# Shaping a minibinder against a DUF7673 family protein

The target was a DUF7673 family protein from an unclassified Endozoicomonas, possibly a single domain of it: MKNTNQTIGAMNPEVSPEALDAIAEALQESRLTMADYARATEDLYHCAIQGTGTSRAAAQLLLSAYNGSNWQLDITDLCLLHGNLKKQALIFIECRLTLGEEPHRVLGSGDKKFFALARQWRRYHIRNRWKQICWECAGSGKAFVNPDDDNDDRTKTCPECGGEGLLAEVESF

The starting design was an 83-residue minibinder: MSEQREFLKRSKNLKSIETLEERKEFLEEQIEIVEEELEEDPDNFAKQELLEALENVLKRVEKGEEPKRALKAIIHRIEEVNS

Predicted complex (target, then binder):
Amino acid sequence: MKNTNQTIGAMNPEVSPEALDAIAEALQESRLTMADYARATEDLYHCAIQGTGTSRAAAQLLLSAYNGSNWQLDITDLCLLHGNLKKQALIFIECRLTLGEEPHRVLGSGDKKFFALARQWRRYHIRNRWKQICWECAGSGKAFVNPDDDNDDRTKTCPECGGEGLLAEVESF
Amino acid sequence: MSEQREFLKRSKNLKSIETLEERKEFLEEQIEIVEEELEEDPDNFAKQELLEALENVLKRVEKGEEPKRALKAIIHRIEEVNS
């Protein structure tokens, strides 16, 4: 009698071949591939370069997965993602966690694209995201040489912010 | 004619904001305009940054400063955002 487990299975179940297949199938729901990762990364990248509020969310997601020390995602930014882009963001997150590849390695010309992305979104680098727009240059990084002459548009590197267009917040503790 | 109008507009704006109250009123007026525009287009990064710049310059004016470079930069930023 080989099949004594069938009468006891409800109390002390052994893993049957059918249960192993069901477990493997349940685990397959989390078996995302490098192709899924590349597709999600590409879709997020195309959004990130558009310069909108949704683009900020996509960029912060990509950059935080690339370098979490320098780029920190606000979870609430993900609320700006809708439809297919939201699904791709969730796939991207799971792929980053389970496949372990950095996202620039799954994107064509990824090194160049992520370098450009980091420059485009430097405002949200951790060193910058808590800074204010520089009051002297209004964020341009350039200060007018002669503010009294409306016809003199010459500029210099802003001495207040040093050209970044951003200032650390001056707290009043 | 439009070139001349743009020149006069820029010159008038700078001269019309020479006093503390004129500078404050100008900045508050621009803030209200940008806030209304953002209600219709809340994801507009350029206008979000313009609003922050306006508020930061207003803080300096409220302290009694005469930030002529900042006011000129604001006027140019407004023109850039609206172009």

The binder's third and fourth helices lay against a site built largely from loops. Binder Phe45 packed against target Thr52, Arg56, Trp121 and Tyr124, and the rest of helix 3 ran past target Ile133 and Trp135. Helix 4 continued along target Glu136, Ala138, Phe144 and Pro147.

All structures and binding outcomes described here were estimated by computation, and none was measured. Each trial altered the working design, meaning the best sequence found up to that point. Substitutions always refer to the binder.

## 1. Ser11Ala and Pro67Ser

Once Ser11Ala and Pro67Ser were introduced, the binder was predicted to bind more tightly. Position 11, in helix 1, made no steady target contact in either form. Loop residue Pro67 had only grazed target Trp135, and serine found no lasting partner. The contacts did not explain the gain, but both substitutions entered the working design.

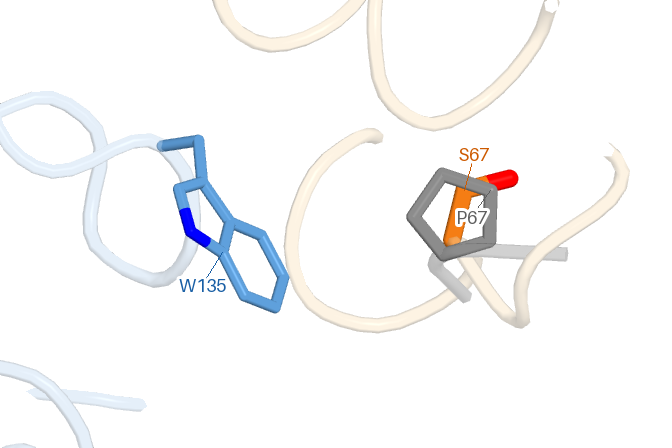
Pro67Ser beside target Trp135, with the old side chain in gray, the new one in orange and the target in blue. These views use one predicted model apiece and draw its polar contacts as dashes; the discussion ignores those that don't recur across predictions.

## 2. Asn56Asp and Val57Phe

Our model suggested that Asn56Asp with Val57Phe greatly hindered recognition of the target. In helix 3, Asn56 had hydrogen-bonded to the backbone of target Ile133, whereas aspartate, which lacks the amide donor, merely rested against that residue. Phe57 still met target Trp135, but the binder shifted and its Phe45 left target Trp121 and Tyr124. Either the lost bond or the added bulk could have been responsible.

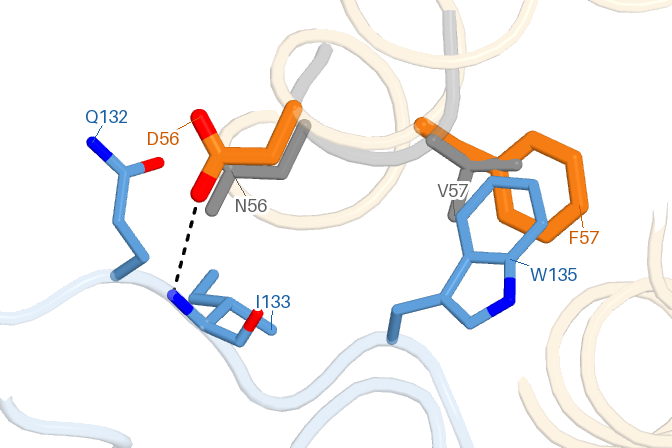
Asn56Asp and Val57Phe near target Gln132, Ile133 and Trp135, with the old binder laid onto the new pose.

## 3. Glu49Asp and Arg60Asp

Under Glu49Asp and Arg60Asp, predicted affinity fell sharply. Along helix 3, Glu49 had leaned on target Ile133 and Arg60 on target Trp135. The variant could not be placed reliably, so its contacts were unknown. Aspartate may have been too short and polar to cover these hydrophobic side chains.

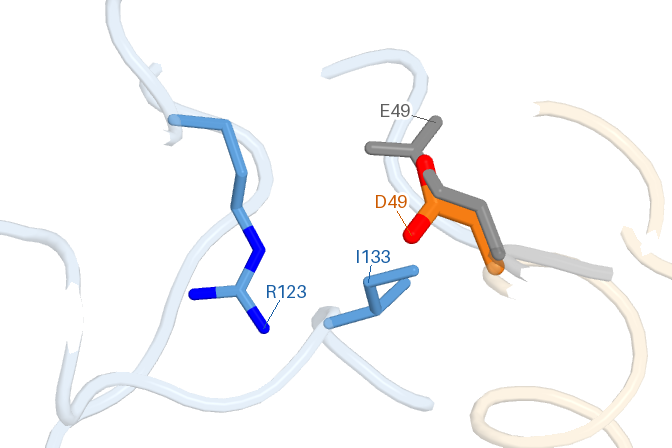
Glu49Asp laid onto the earlier pose, near target Arg123 and Ile133.

## 4. Asn56Trp and His76Tyr

With Asn56Trp and His76Tyr in place, the binder was expected to bind far more loosely. No dependable complex emerged. Tryptophan may have been too large to preserve the bond from Asn56 to the target Ile133 backbone, although replacing His76, which lay against target Phe144 from helix 4, could also have contributed.

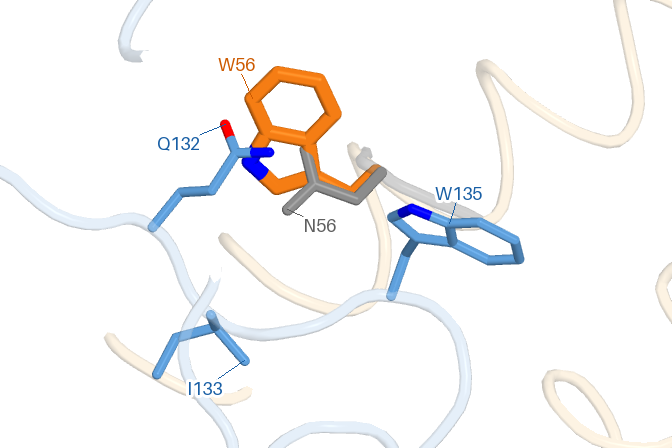
Asn56Trp near target Gln132, Ile133 and Trp135.

## 5. Asp43Thr and Ala73Val

Modelling suggested that Asp43Thr with Ala73Val severely impaired recognition. Loop residue Asp43 had shared a backbone-to-backbone hydrogen bond with target Gly53, while Ala73 in helix 4 had fitted against target Cys137 and Phe144. The variant's placement was uncertain. Branching close to the backbone might have disturbed the loop or crowded the helix.

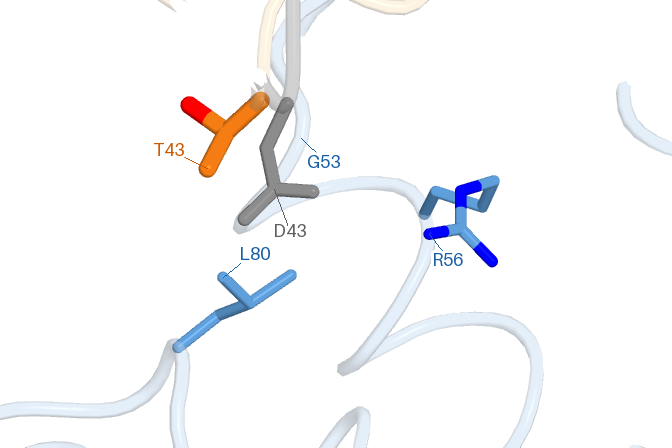
Asp43Thr laid onto the earlier pose, near target Gly53, Arg56 and Leu80.

## 6. Lys12Val and Ala70Tyr

Under Lys12Val and Ala70Tyr, computed affinity dropped steeply. Position 12 lost only a glancing contact with target Asp150. Tyr70 kept alanine's contact with target Trp135 and reached Glu136, but neighbouring binder Lys68 and Arg69 lost interactions with the target. The large ring may have unseated the start of helix 4.

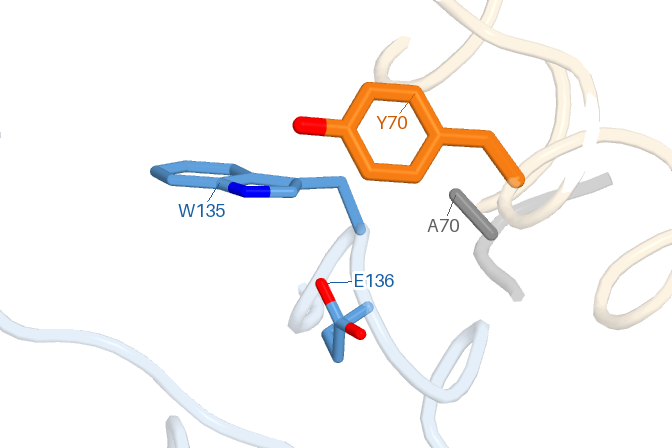
Ala70Tyr beside target Trp135 and Glu136.

## 7. Glu49Ala and Arg77Tyr

Once Glu49Ala and Arg77Tyr were made, predicted binding became much looser. Glu49 had touched target Ile133, and Arg77, late in helix 4, had hydrogen-bonded to the backbone of target Ala138. Without a trustworthy arrangement for the variant, the loss could not be traced to either position.

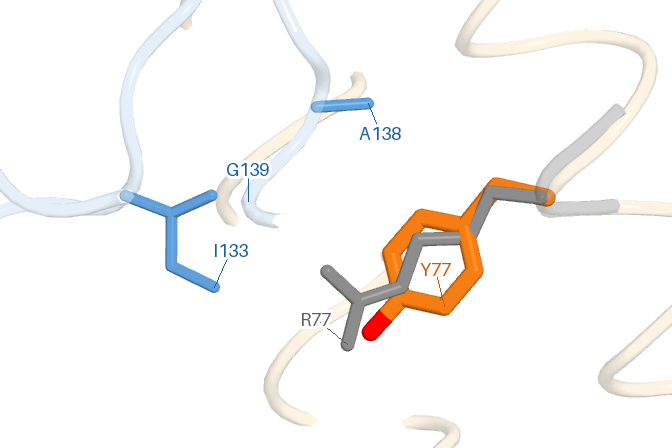
Arg77Tyr laid onto the earlier pose, near target Ile133, Ala138 and Gly139.

## 8. Lys68Leu and Arg69Gln

Our model suggested that Lys68Leu with Arg69Gln enhanced recognition. At the start of helix 4, Leu68 gave up lysine's salt bridge to target Asp148 but packed against that residue and Pro147. Arg69 had formed a salt bridge with target Glu136 while lying near the like charge of target Lys156. Neutral Gln69 hydrogen-bonded to the backbone of Glu136 and retained the bond to the target Phe144 backbone, and binder Ser67 gained a bond to Glu136.

Relief of repulsion, together with the new hydrogen bonding, plausibly outweighed the lost salt bridges. Both substitutions were carried forward.

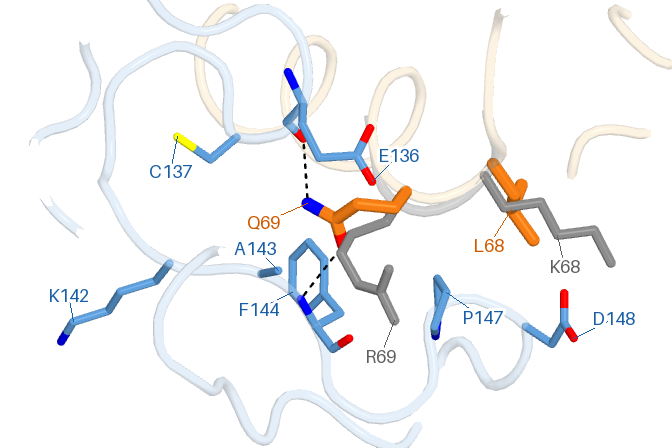
Lys68Leu and Arg69Gln among target Glu136, Ala143, Phe144, Pro147 and Asp148.

## 9. Gln69Val and Arg77Met

Under Gln69Val and Arg77Met, predicted affinity moved far downward. The original side chains had bonded to the target backbone, Gln69 at Glu136 and Phe144, and Arg77 at Ala138. Neither replacement side chain could donate a hydrogen bond, which may explain why no convincing complex formed.

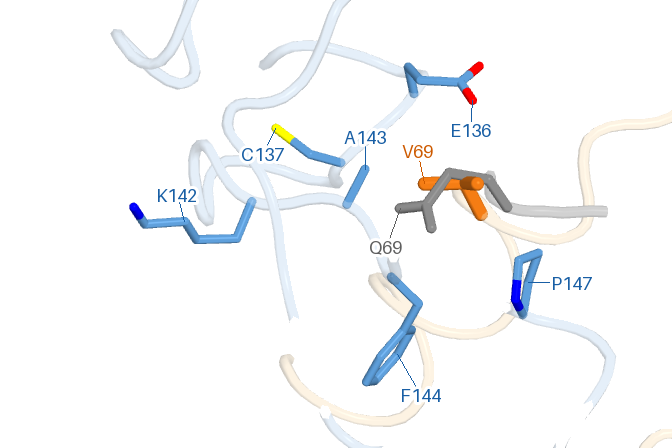
Gln69Val near target Glu136, Ala143, Phe144 and Pro147.

## 10. Glu49Gln and Lys63Ala

With Glu49Gln and Lys63Ala, the binder was predicted to bind about as before. Position 49 exchanged a salt bridge with target Arg123 for a hydrogen bond to target Tyr124, perhaps an even trade, and still touched Ile133. Position 63 had no steady target partner. The working design was left unchanged.

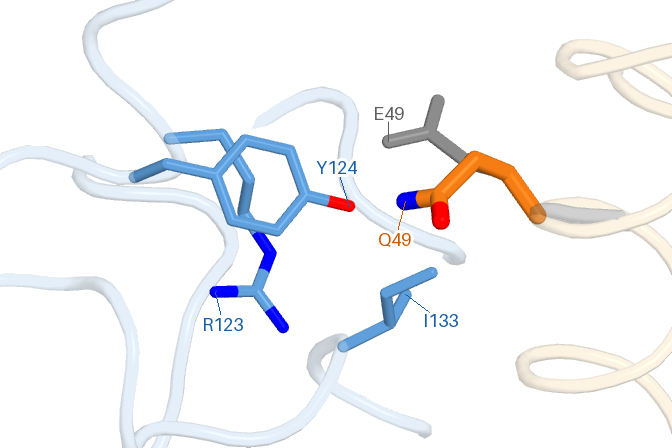
Glu49Gln near target Arg123, Tyr124 and Ile133.

## 11. Val57Asn and Glu65Trp

The model indicated that Val57Asn with Glu65Trp hindered recognition. Asn57 replaced valine's packing against target Trp135 with a bond to its backbone. In the loop, Trp65 covered target Trp135 and Phe173, where glutamate had scarcely reached Trp135. The added surface apparently did not repay the losses, which included the bond from binder Glu52 to the target Ile133 backbone.

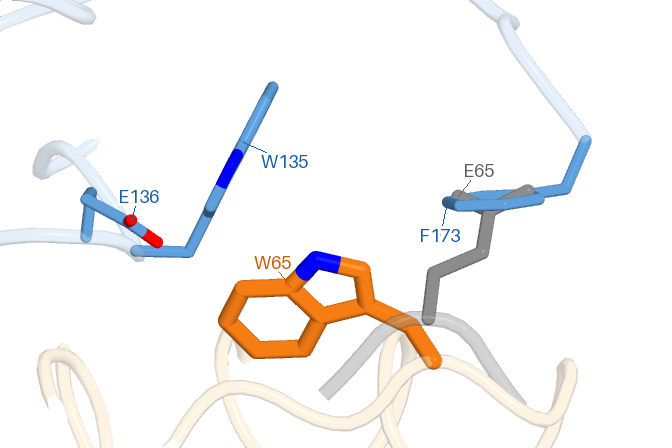
Glu65Trp near target Trp135, Glu136 and Phe173.

## 12. Asn56His and Arg77Lys

Under Asn56His and Arg77Lys, modelled affinity declined greatly. His56 lay against target Gln132 and lacked asparagine's bond to the Ile133 backbone, whereas Lys77 preserved the bond to target Ala138. Farther away, binder Asp43 lost its bonds to target Gly53 and Thr54. The local change was clearer at position 56, but lysine could not be excluded as a cause.

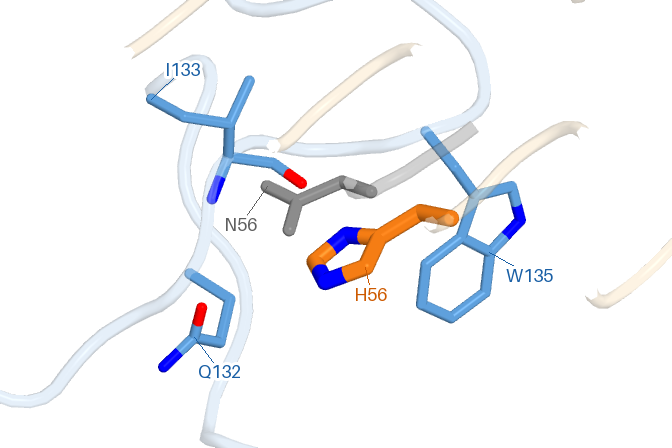
Asn56His near target Gln132, Ile133 and Trp135.

## 13. Glu49Gln and Gln69Arg

Once Glu49Gln and Gln69Arg were introduced, the binder was predicted to bind much more loosely. Gln49 lost the salt bridge to target Arg123, but that loss had been tolerated in trial 10, making position 69 the likelier cause. Arginine again approached the positive charge of target Lys156 and lacked glutamine's bond to the Glu136 backbone.

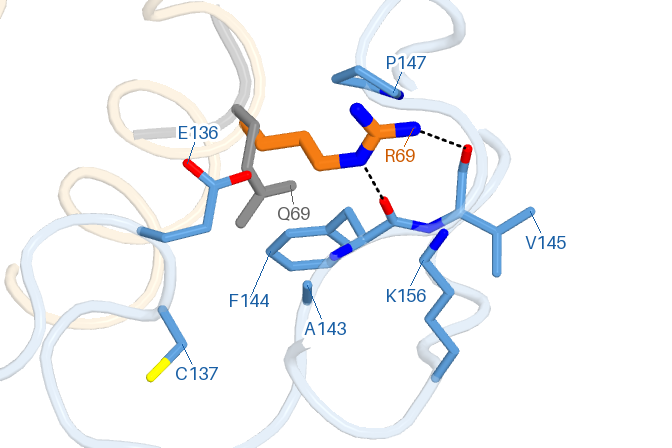
Gln69Arg near target Glu136, Phe144, Val145, Pro147 and Lys156.

## 14. Gln69Leu and Lys72Pro

Our model suggested that Gln69Leu with Lys72Pro strongly hindered recognition. The variant had no reliable bound position. Leucine could not reproduce glutamine's bonds to the target backbone. Proline removed a lysine that had met target Phe144 and Asp149, and it may also have distorted helix 4.

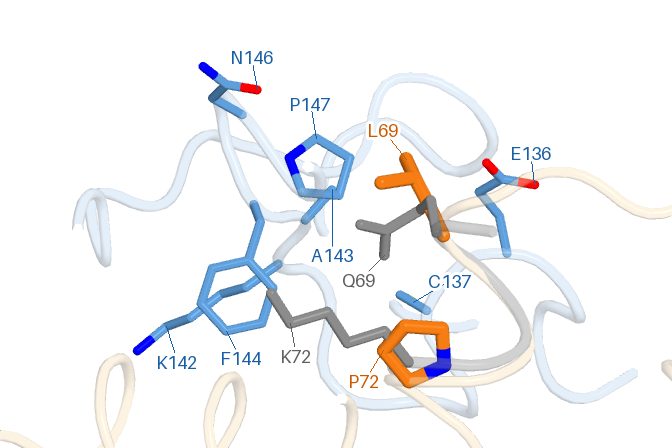
Gln69Leu and Lys72Pro near target Glu136, Phe144, Asn146 and Pro147.

## 15. Phe45Val and Arg77Tyr

Under Phe45Val and Arg77Tyr, predicted affinity moved downward. The ring of Phe45 had spanned target Thr52, Gly53, Arg56, Trp121 and Tyr124, but valine reached only Thr52. Tyr77 stayed against target Ala138 without arginine's hydrogen bond. Both the missing aromatic packing and the missing bond were plausible costs.

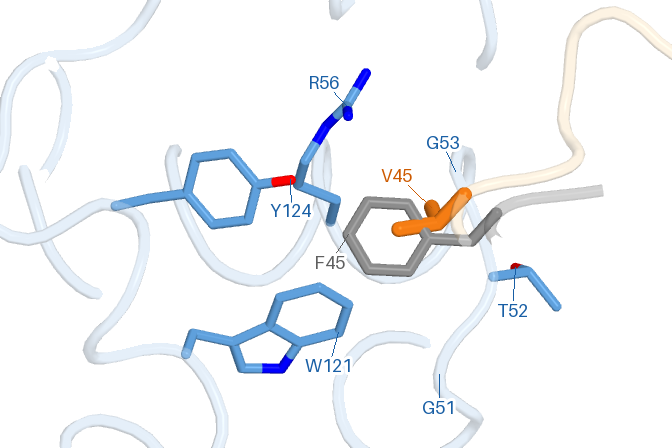
Phe45Val among target Thr52, Gly53, Arg56, Trp121 and Tyr124.

## 16. Lys59Ile and Glu66Leu

With Lys59Ile and Glu66Leu in place, the binder was expected to bind more tightly. Neither position 59 in helix 3 nor position 66 in the following loop steadily touched the target, before or after, and binder Glu49 lost its contacts. The interface therefore offered no explanation, although an effect on the binder's own fold was conceivable. Both substitutions joined the working design.

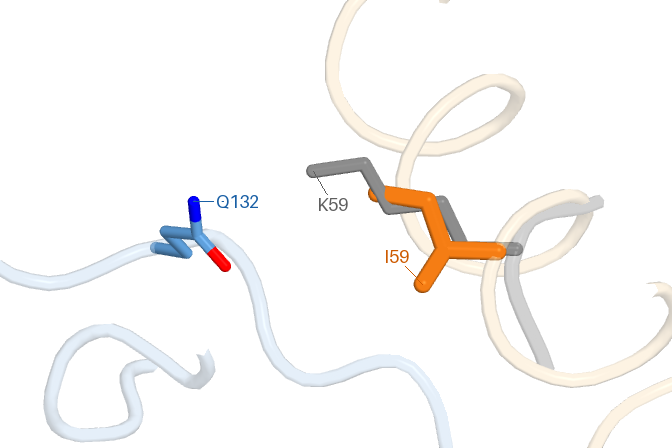
Lys59Ile shown with target Gln132.

## 17. Lys63Gln and Arg77Lys

Modelling suggested that Lys63Gln with Arg77Lys greatly weakened recognition. Position 63 remained without a steady target contact. Lys77 touched target Ala138 but did not bond to its backbone, and binder Asp43 lost contacts with target Thr52 and Gly53. Lysine, shorter and without a guanidinium group, seemed a poor stand-in for arginine.

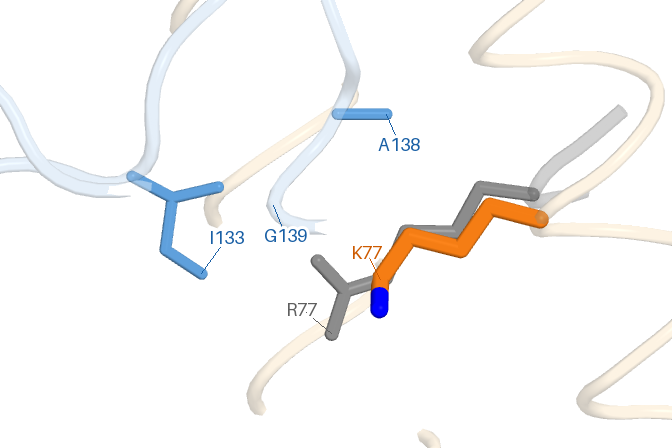
Arg77Lys near target Ile133, Ala138 and Gly139.

## 18. Glu52Gln and Arg77Lys

Under Glu52Gln and Arg77Lys, computed affinity fell sharply. In helix 3, Gln52 still rested on target Ile133 but lost glutamate's bond to its backbone and the salt bridge to target Arg123. Lys77 again lacked the bond to target Ala138, so the cost of neutralizing position 52 could not be separated.

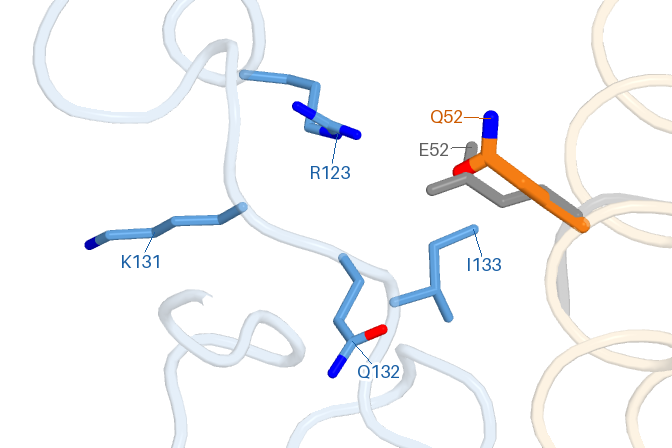
Glu52Gln near target Arg123, Lys131, Gln132 and Ile133.

## The resulting design and the target's preferences

The best design carried Ser11Ala, Lys59Ile, Glu66Leu, Pro67Ser, Lys68Leu and Arg69Gln. Its complex was modelled with confidence, and it was predicted to bind far better than the starting design.

Its sequence was: MSEQREFLKRAKNLKSIETLEERKEFLEEQIEIVEEELEEDPDNFAKQELLEALENVLIRVEKGELSLQALKAIIHRIEEVNS

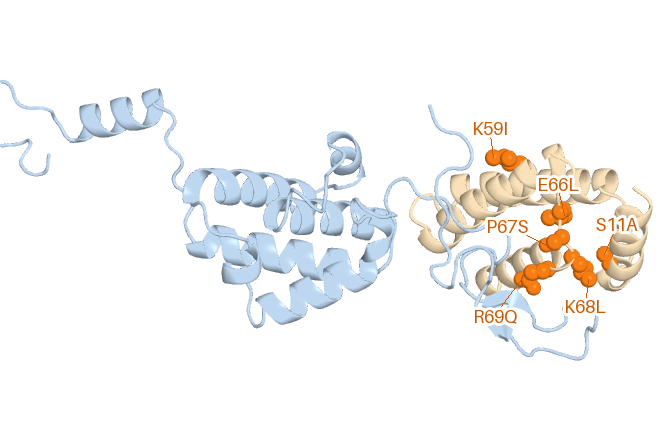
The final complex, with the target in pale blue, the binder in pale orange and side chains that differ from the start as orange spheres.

The predictions favored a binder whose polar side chains hydrogen-bonded to the target's backbone: Glu52 and Asn56 at target Ile133, Gln69 at Glu136 and Phe144, and Arg77 at Ala138. Binder Glu52 also paired with target Arg123, and binder Asp43 held the region around target Gly53. Packing came from an aromatic ring at binder position 45, from Val57 and Arg60 against target Trp135, from Leu68 against target Pro147, and from small side chains at positions 70 and 73. Hydrophobic residues at binder positions 59 and 66 were favored together for reasons the contacts did not reveal.

The predictions argued against a positive or purely hydrophobic side chain at binder position 69, added bulk at 70 or 73, proline within helix 4, and a smaller residue at 45. Every variant that replaced Asn56 or Arg77 fared worse, even when the exchange looked conservative. Because substitutions were tested in pairs, each preference for a single position remained an inference.